# Mutating a minibinder against a bacterial AMMECR1 domain-containing protein

The target is a bacterial AMMECR1 domain-containing protein: MTDAPPVLTPEQRSALLAIARRAIRERARGAQDVTPAADDPVFHTPGAAFVTITRDGELRGCIGYVDPIKPLAEAVAQCAASAATADPRFPPVTPDDLPHLRVEVSVLSPLRVIPDPTEVEVGAHGLYISQAGRHGLLLPQVATQFGWDRETFLRQACLKAGLPGDAWKRGAEIQVFTVDHFTDDLPVE

The starting minibinder is: MNFEKELTREEIRELYKKYGLGMAFLSDKGELHVILMSEDGKYKLDATKIDDNNFIVKFIELQ

Folding the sequences together gives this model.
Amino acid sequence: MTDAPPVLTPEQRSALLAIARRAIRERARGAQDVTPAADDPVFHTPGAAFVTITRDGELRGCIGYVDPIKPLAEAVAQCAASAATADPRFPPVTPDDLPHLRVEVSVLSPLRVIPDPTEVEVGAHGLYISQAGRHGLLLPQVATQFGWDRETFLRQACLKAGLPGDAWKRGAEIQVFTVDHFTDDLPVE
Amino acid sequence: MNFEKELTREEIRELYKKYGLGMAFLSDKGELHVILMSEDGKYKLDATKIDDNNFIVKFIELQ
Repeated sequence: MTDAPPVLTPEQRSALLAIARRAIRERARGAQDVTPAADDPVFHTPGAAFVTITRDGELRGCIGYVDPIKPLAEAVAQCAASAATADPRFPPVTPDDLPHLRVEVSVLSPLRVIPDPTEVEVGAHGLYISQAGRHGLLLPQVATQFGWDRETFLRQACLKAGLPGDAWKRGAEIQVFTVDHFTDDLPVE
Repeated sequence: MNFEKELTREEIRELYKKYGLGMAFLSDKGELHVILMSEDGKYKLDATKIDDNNFIVKFIELQ
């Protein structure tokens, strides 16, 4: 077996999107438990994921599990529900919001240590920087949204971890991951 | 200067409007964390949810 997670099929991506949308609908109606019913074995494998909710193309909530300790389907459902109602950057989603919402699911690959910082590919890689019990994670789209080059991306990941901006030159562990993000342009309800 | 303060959900939202860059995530214990960072990278706010309406926020000036 390879160390990389398998590529999700279009059917698996559609199923994860449906899980996210159902979790949002259920939580908007007051449900506390949004645990999905998932039969596909890949969804029972621990996975790291983010769920992004948009309204009219603008961010409306975004929550992720960065550590792959929950079954992937559960991580997606919990992130979706939390993005809908618990993200304090936005008001809680109400049932009236649902037809206007869209979701994107992002599944993270396992972290991979790189000893050479020049292996970081801006636009393709996310960063997980750690040192001395501190860590920081940046998704690949953060770097592209702000137009950061590799060194700036590394510096910002260190700062997010609460480390000096040059820690990546001074022994911090650099890990990379890739993100499979997908949407189907269907409304939450 | 680093310090801690309890802020409401609405106060977090107002800070997000002002700073414009942030992310939120669930820890392995299920605790909700919200990170706000100024666009220039000089300031970080690290908020941990206490209950539906309240957060403990650490204010961190970065170098």

Every structure and every verdict on binding here comes from a computed prediction, not a measurement.

## Round 1

The starting design is the first parent, and it takes G to L at position 22 and M to K at position 23. The backbone of binder G22 hydrogen-bonds to target R89, which binder M23 only grazes. Where does the variant stand relative to the parent?

It is predicted to fall far behind, with no reliable placement on the target. Leucine may crowd the strand, or lysine may be repelled by target R89, but the pair cannot separate these explanations. The parent stays.

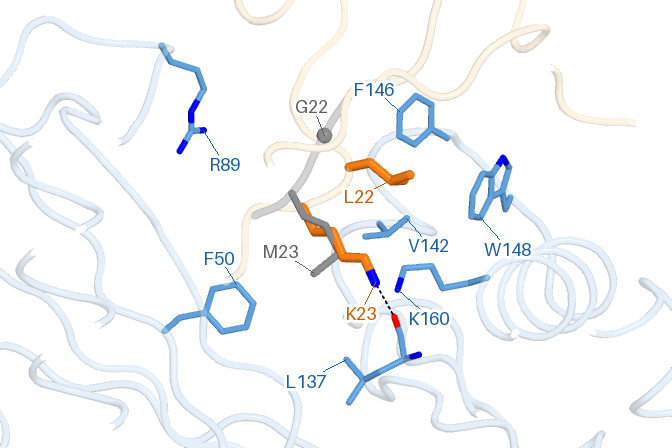
G to L at position 22 and M to K at position 23, with old side chains gray, new ones orange, and target residues including R89 and F146 blue. Each close-up shows one of several predicted models, with close polar atoms joined by dashes; the text counts only contacts that most of the models share.

## Round 2

Binder loop residue D28 rests against target I69, near the like-charged target D67, while binder K44 has no steady contact. Do D to Y at position 28 and K to Y at position 44 undermine what the parent does well?

Yes, predicted binding drops sharply, and the parent is kept. No convincing complex forms, so the cause is uncertain, though a bulky ring may fit poorly in the loop.

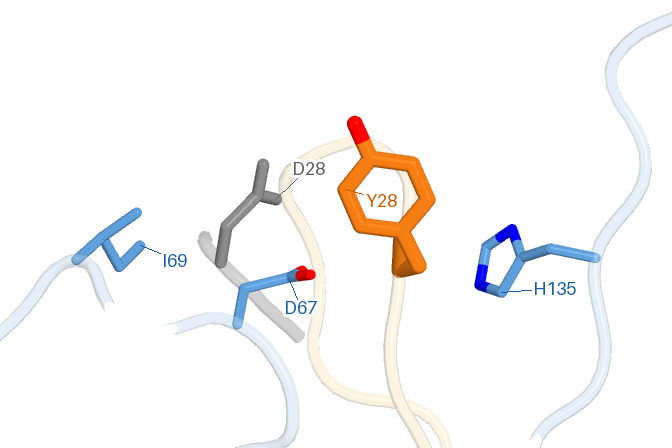
D to Y at position 28, laid onto the parent's pose beside target D67, I69 and H135.

## Round 3

The mutations are V to I at position 34, a strand site touching target P88, and E to P at position 39, a loop site without steady contact. Would you agree that this makes a better binder?

Disagree; it is predicted to bind worse and is dropped. Binder I34 reaches target P88 and R89, and binder A24 gains target I63, but binder R13 loses target F90. The larger branch may nudge the interface, or the proline, itself without a steady partner, may strain its loop.

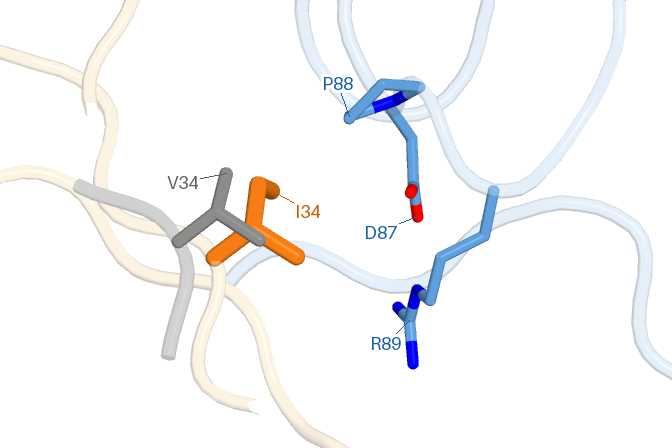
V to I at position 34, with target D87, P88 and R89.

## Round 4

In the binder's first helix, R9 hydrogen-bonds to the backbone of target T85, D87 and F90 and lies against A86, P88 and P92. Binder I35 has no lasting contact. What are R to Q at position 9 and I to V at position 35 likely to do?

They are expected to diminish binding greatly, so the parent remains. The variant finds no dependable pose, plausibly because the shorter, neutral glutamine cannot bridge backbone carbonyls as arginine can.

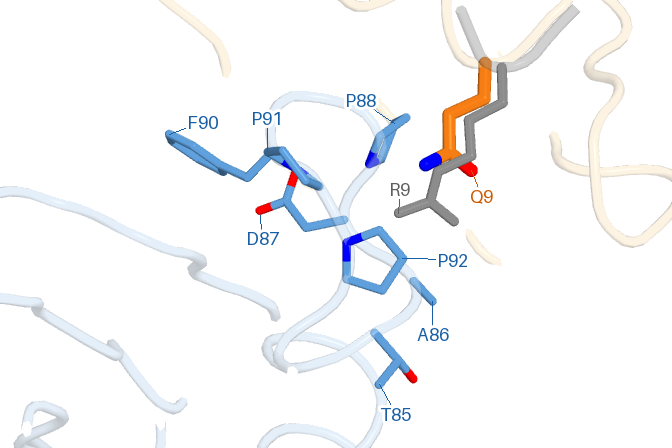
R to Q at position 9, with target residues including T85, D87 and F90.

## Round 5

Binder R9 bonds to the target's backbone, and a helical turn away, binder R13 leans on target R89, F90 and P91. Frankly, are R to Y at position 9 and R to L at position 13 bad news?

Yes, modelled binding suffers badly, and both are discarded. No trustworthy arrangement emerges. Losing binder R9 is the feature shared with round 4, which suggests that its hydrogen bonds matter, although neither round isolates it.

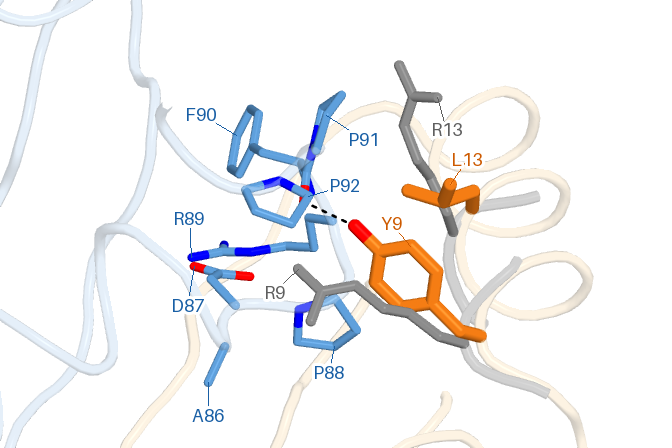
R to Y at position 9 and R to L at position 13, beside target residues A86 through P92.

## Round 6

Next come R to A at position 13, trimming the side chain that meets target R89, F90 and P91, and K to R at position 44, a strand site with no steady partner. Where does this variant stand?

It is predicted to be about level with the parent, which stays. Binder A13 only brushes target P88 and R89, while binder R44 hydrogen-bonds to target Q156. Either the long side chain at position 13 is dispensable or the new bond offsets its loss.

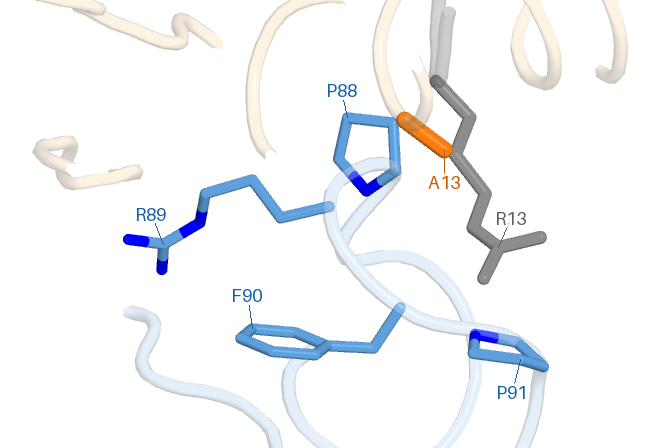
R to A at position 13, with target P88, R89, F90 and P91.

## Round 7

Binder Y16, on the helix, lies against target R89 and F90, and binder F55, on a strand, covers target P88. Do Y to N at position 16 and F to L at position 55 undermine the parent's fit?

Yes, severely in the prediction, and neither is kept. The complex cannot be placed with confidence. Aromatic faces suit proline rings and arginine's flat end, so removing both probably strips support from this target loop.

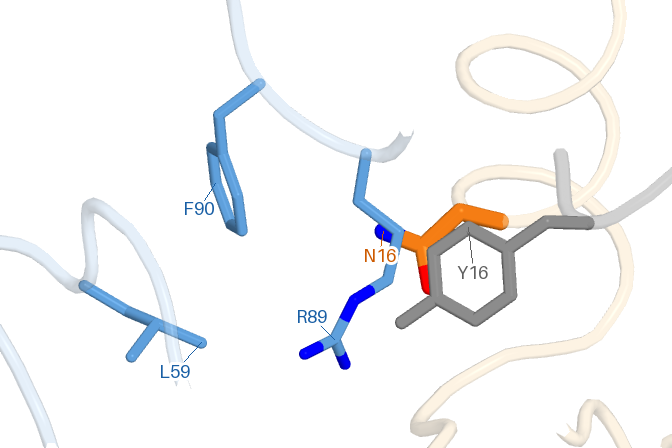
Y to N at position 16, with target L59, R89 and F90.

## Round 8

Binder M23 skims target R89, while binder L26 touches target I63 and Y65 and pairs its backbone with G64. Suppose M to W at position 23 and L to Y at position 26 are said to improve binding. Do you agree?

Disagree; computed binding is worse, and the parent stands. Binder W23 meets target C62, R89 and L139, and binder V34 gains target I63. However, binder Y26 loses the backbone pairing, and binder R9 and R13 shed packing. The new contacts apparently cannot repay a loosened strand and helix.

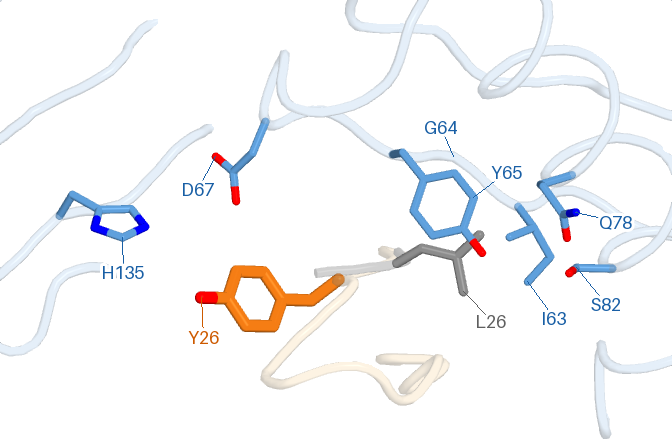
L to Y at position 26, with target residues including I63, G64 and Y65.

## Round 9

Binder A24 sits just within reach of target C62, I63, G64, D87 and R89, and binder D28 touches target I69. What are A to L at position 24 and D to G at position 28 likely to do?

They are predicted to weaken binding greatly and are set aside. No settled pose results. Position 24 may be too enclosed for leucine, though glycine could also slacken the loop.

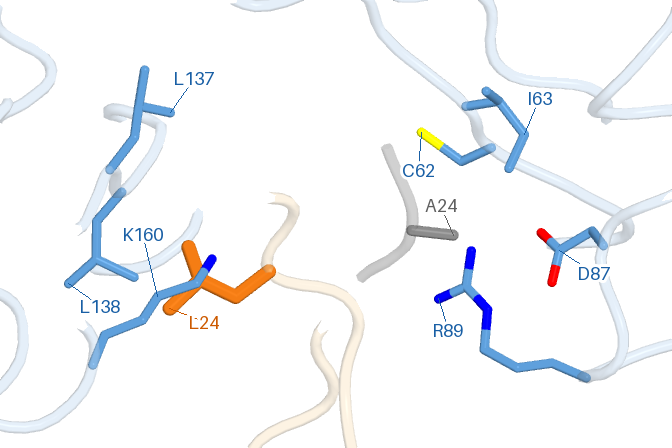
A to L at position 24, laid onto the parent's pose near target C62, I63, D87 and R89.

## Round 10

Binder Y16 contacts target R89 and F90, while binder F25 lightly meets target I63 and G64. Are Y to K at position 16 and F to H at position 25 bad news?

Yes, predicted binding suffers, so the parent continues. Binder H25 settles against target G64, but binder K16 retains only target R89, and binder R9 and R13 lose some packing. A positive charge beside target R89 is probably a poor substitute for a ring.

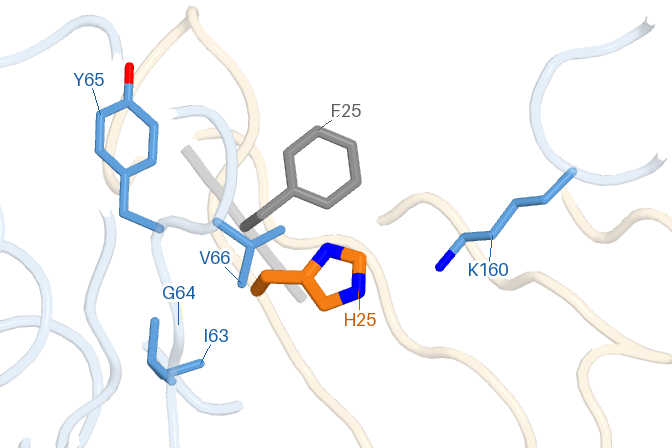
F to H at position 25, with target I63, G64, Y65, V66 and K160.

## Round 11

D to S at position 28 removes an acid that touches target I69 near D67, and E to L at position 39 alters a loop site lacking steady contact. Where does the variant stand against the parent?

The two are modelled as roughly level, and the parent is retained. Binder S28 touches target D67 and I69, while binder L39 finds no regular partner. Relieving the charge repulsion seems to offer little.

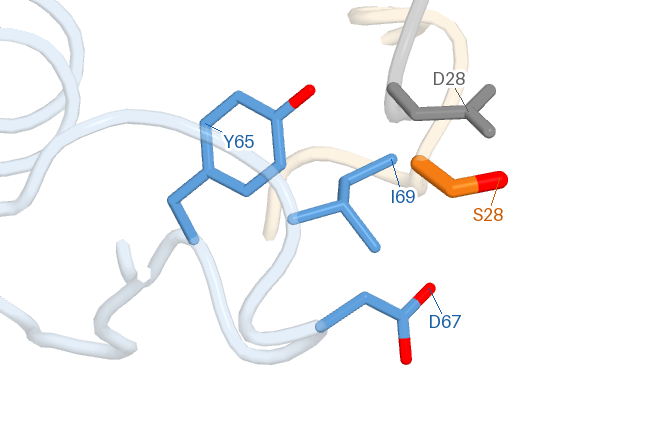
D to S at position 28, with target Y65, D67 and I69.

## Round 12

Binder R13 lies along target R89, F90 and P91, and binder loop residue L32 meets target A86. Do R to K at position 13 and L to F at position 32 undermine the parent?

Yes, expected binding is far worse, with no credible pose, and both are dropped. Since position 13 accepts alanine in round 6, crowding by phenylalanine near target A86 is the likelier cause, though it is unproven.

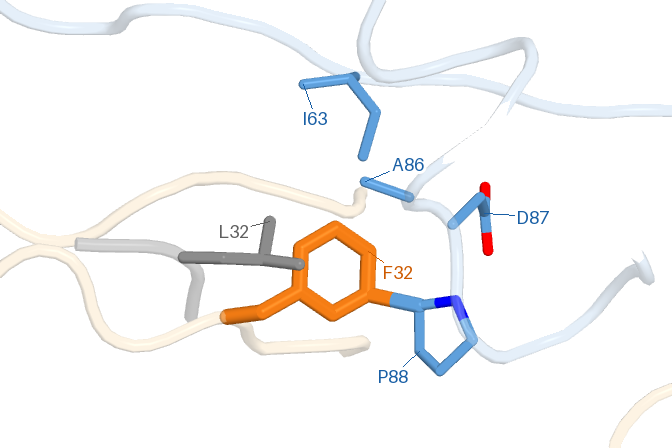
L to F at position 32, with target I63, A86, D87 and P88.

## Round 13

The variant has I to V at position 12, a helix site against target P88, and I to F at position 35, a strand site without steady contact. Would you agree that it is a better binder?

Disagree; it is predicted to bind worse, leaving the parent in place. Binder V12 still touches target P88 and binder F35 reaches target K160, but binder R13 loses target F90. Valine may cover the proline less snugly, but the contacts do not settle the cause.

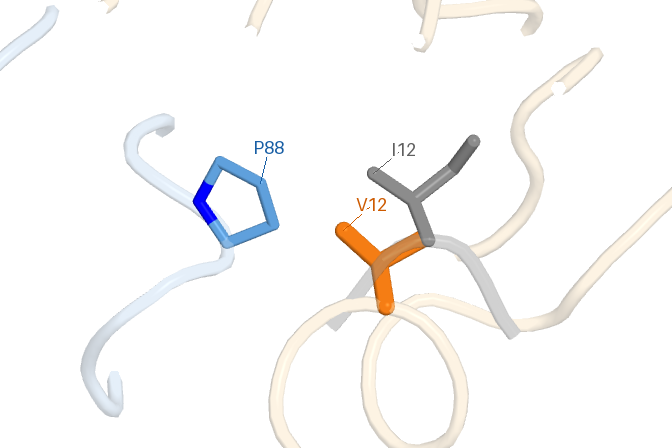
I to V at position 12, with target P88.

## Round 14

Binder R13 rests on target R89, F90 and P91, and binder A24 grazes target C62, I63, G64, D87 and R89. What are R to N at position 13 and A to V at position 24 likely to do?

They are expected to diminish binding steeply, and the parent stays. No reliable complex appears. Together with round 9, this suggests that position 24 has little room for a branched side chain.

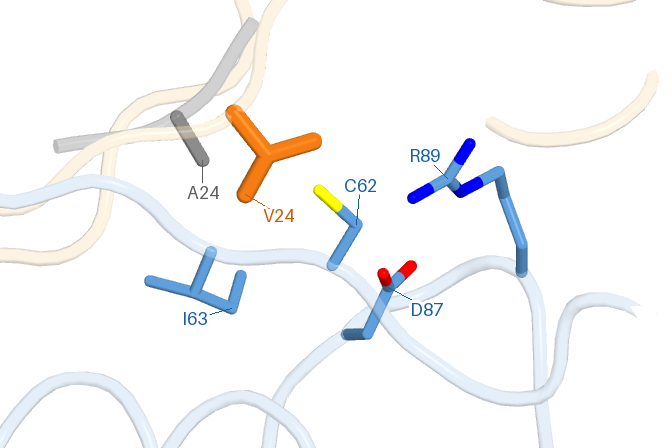
A to V at position 24, with target C62, I63, D87 and R89.

## Round 15

Binder G22 bonds through its backbone to target R89, and binder E39 has no steady contact. Honestly, are G to N at position 22 and E to D at position 39 bad news?

No, predicted binding rises, and the variant becomes the parent with both mutations. Binder N22 keeps the backbone bond, and binder D39 meets target Q145 and F146. The pose shifts: the backbone of binder L21 now bonds to target R89, and binder F25 reaches target F50 and V66. Binder D28 leaves target D67 and I69, and binder R13 leaves target P91. The gain plausibly comes from this reseating, which cannot be credited to either mutation alone.

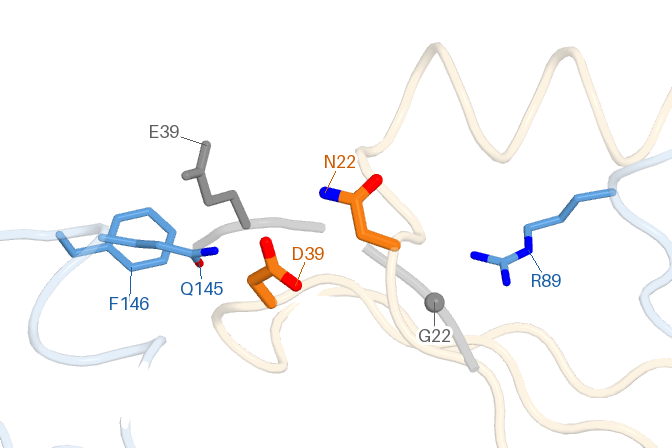
E to D at position 39 and G to N at position 22, with the old binder laid onto the new pose near target R89, Q145 and F146.

## Round 16

In the new parent, R13 hydrogen-bonds to the backbone of target R89 and touches R89 and F90, while binder strand residue L36 meets target P88 and R89. Where do R to N at position 13 and L to V at position 36 leave the variant?

It is predicted to come out ahead, and both mutations are kept. Binder N13 preserves the hydrogen bond, and binder V36 still touches target R89. Shorter side chains may let the target loop settle more comfortably, though the reduced contacts do not themselves explain the gain. This also points toward the valine at position 24 as the trouble in round 14, albeit in a different parent.

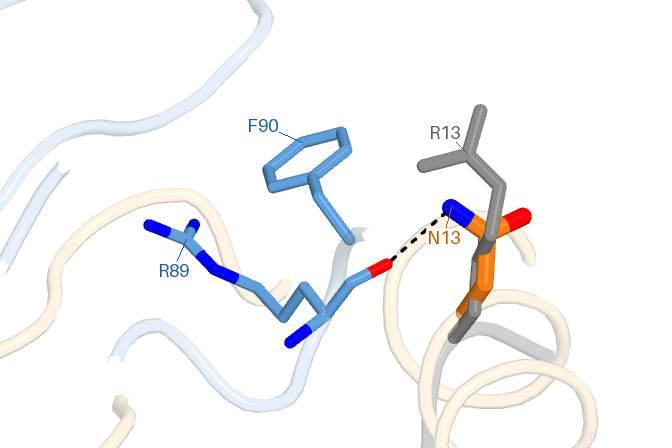
R to N at position 13, with target R89 and F90.

## What this target wants

The best design carries the mutations of rounds 15 and 16, has a confidently modelled interface, and is predicted to bind far better than the start: MNFEKELTREEINELYKKYGLNMAFLSDKGELHVIVMSDDGKYKLDATKIDDNNFIVKFIELQ

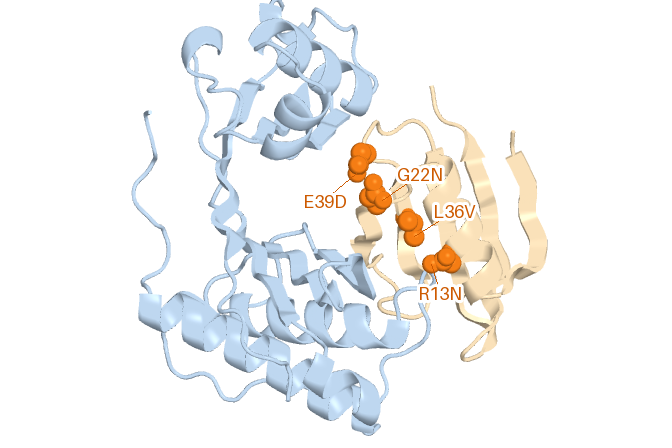
The final complex, with the target pale blue, the binder pale orange, and side chains that differ from the start as orange spheres.

The predictions favor a binder that cradles the target loop around P88 and R89. That means arginine at position 9 to bond with the backbone of target T85, D87 and F90, and an aromatic ring at position 16 against target L59, R89 and F90. Nonpolar binder residues I12, V34, A47 and F55 surround target P88. Target R89 is held by binder N13, V36 and the backbone at positions 21 and 22.

They also favor a strand paired with target G64, with a small alanine at position 24, phenylalanine at 25 and leucine at 26. At the edges, binder D39 hydrogen-bonds to target Q145, and binder E31, never mutated, forms a salt bridge with target R27.

With the caution that every mutation is tested in a pair, the predictions discourage replacing binder R9, removing the rings at positions 16 and 55, and adding bulk at 24, 26 or 32. Extra contacts elsewhere do not appear to compensate for disturbing the hold on the target's loop and strand.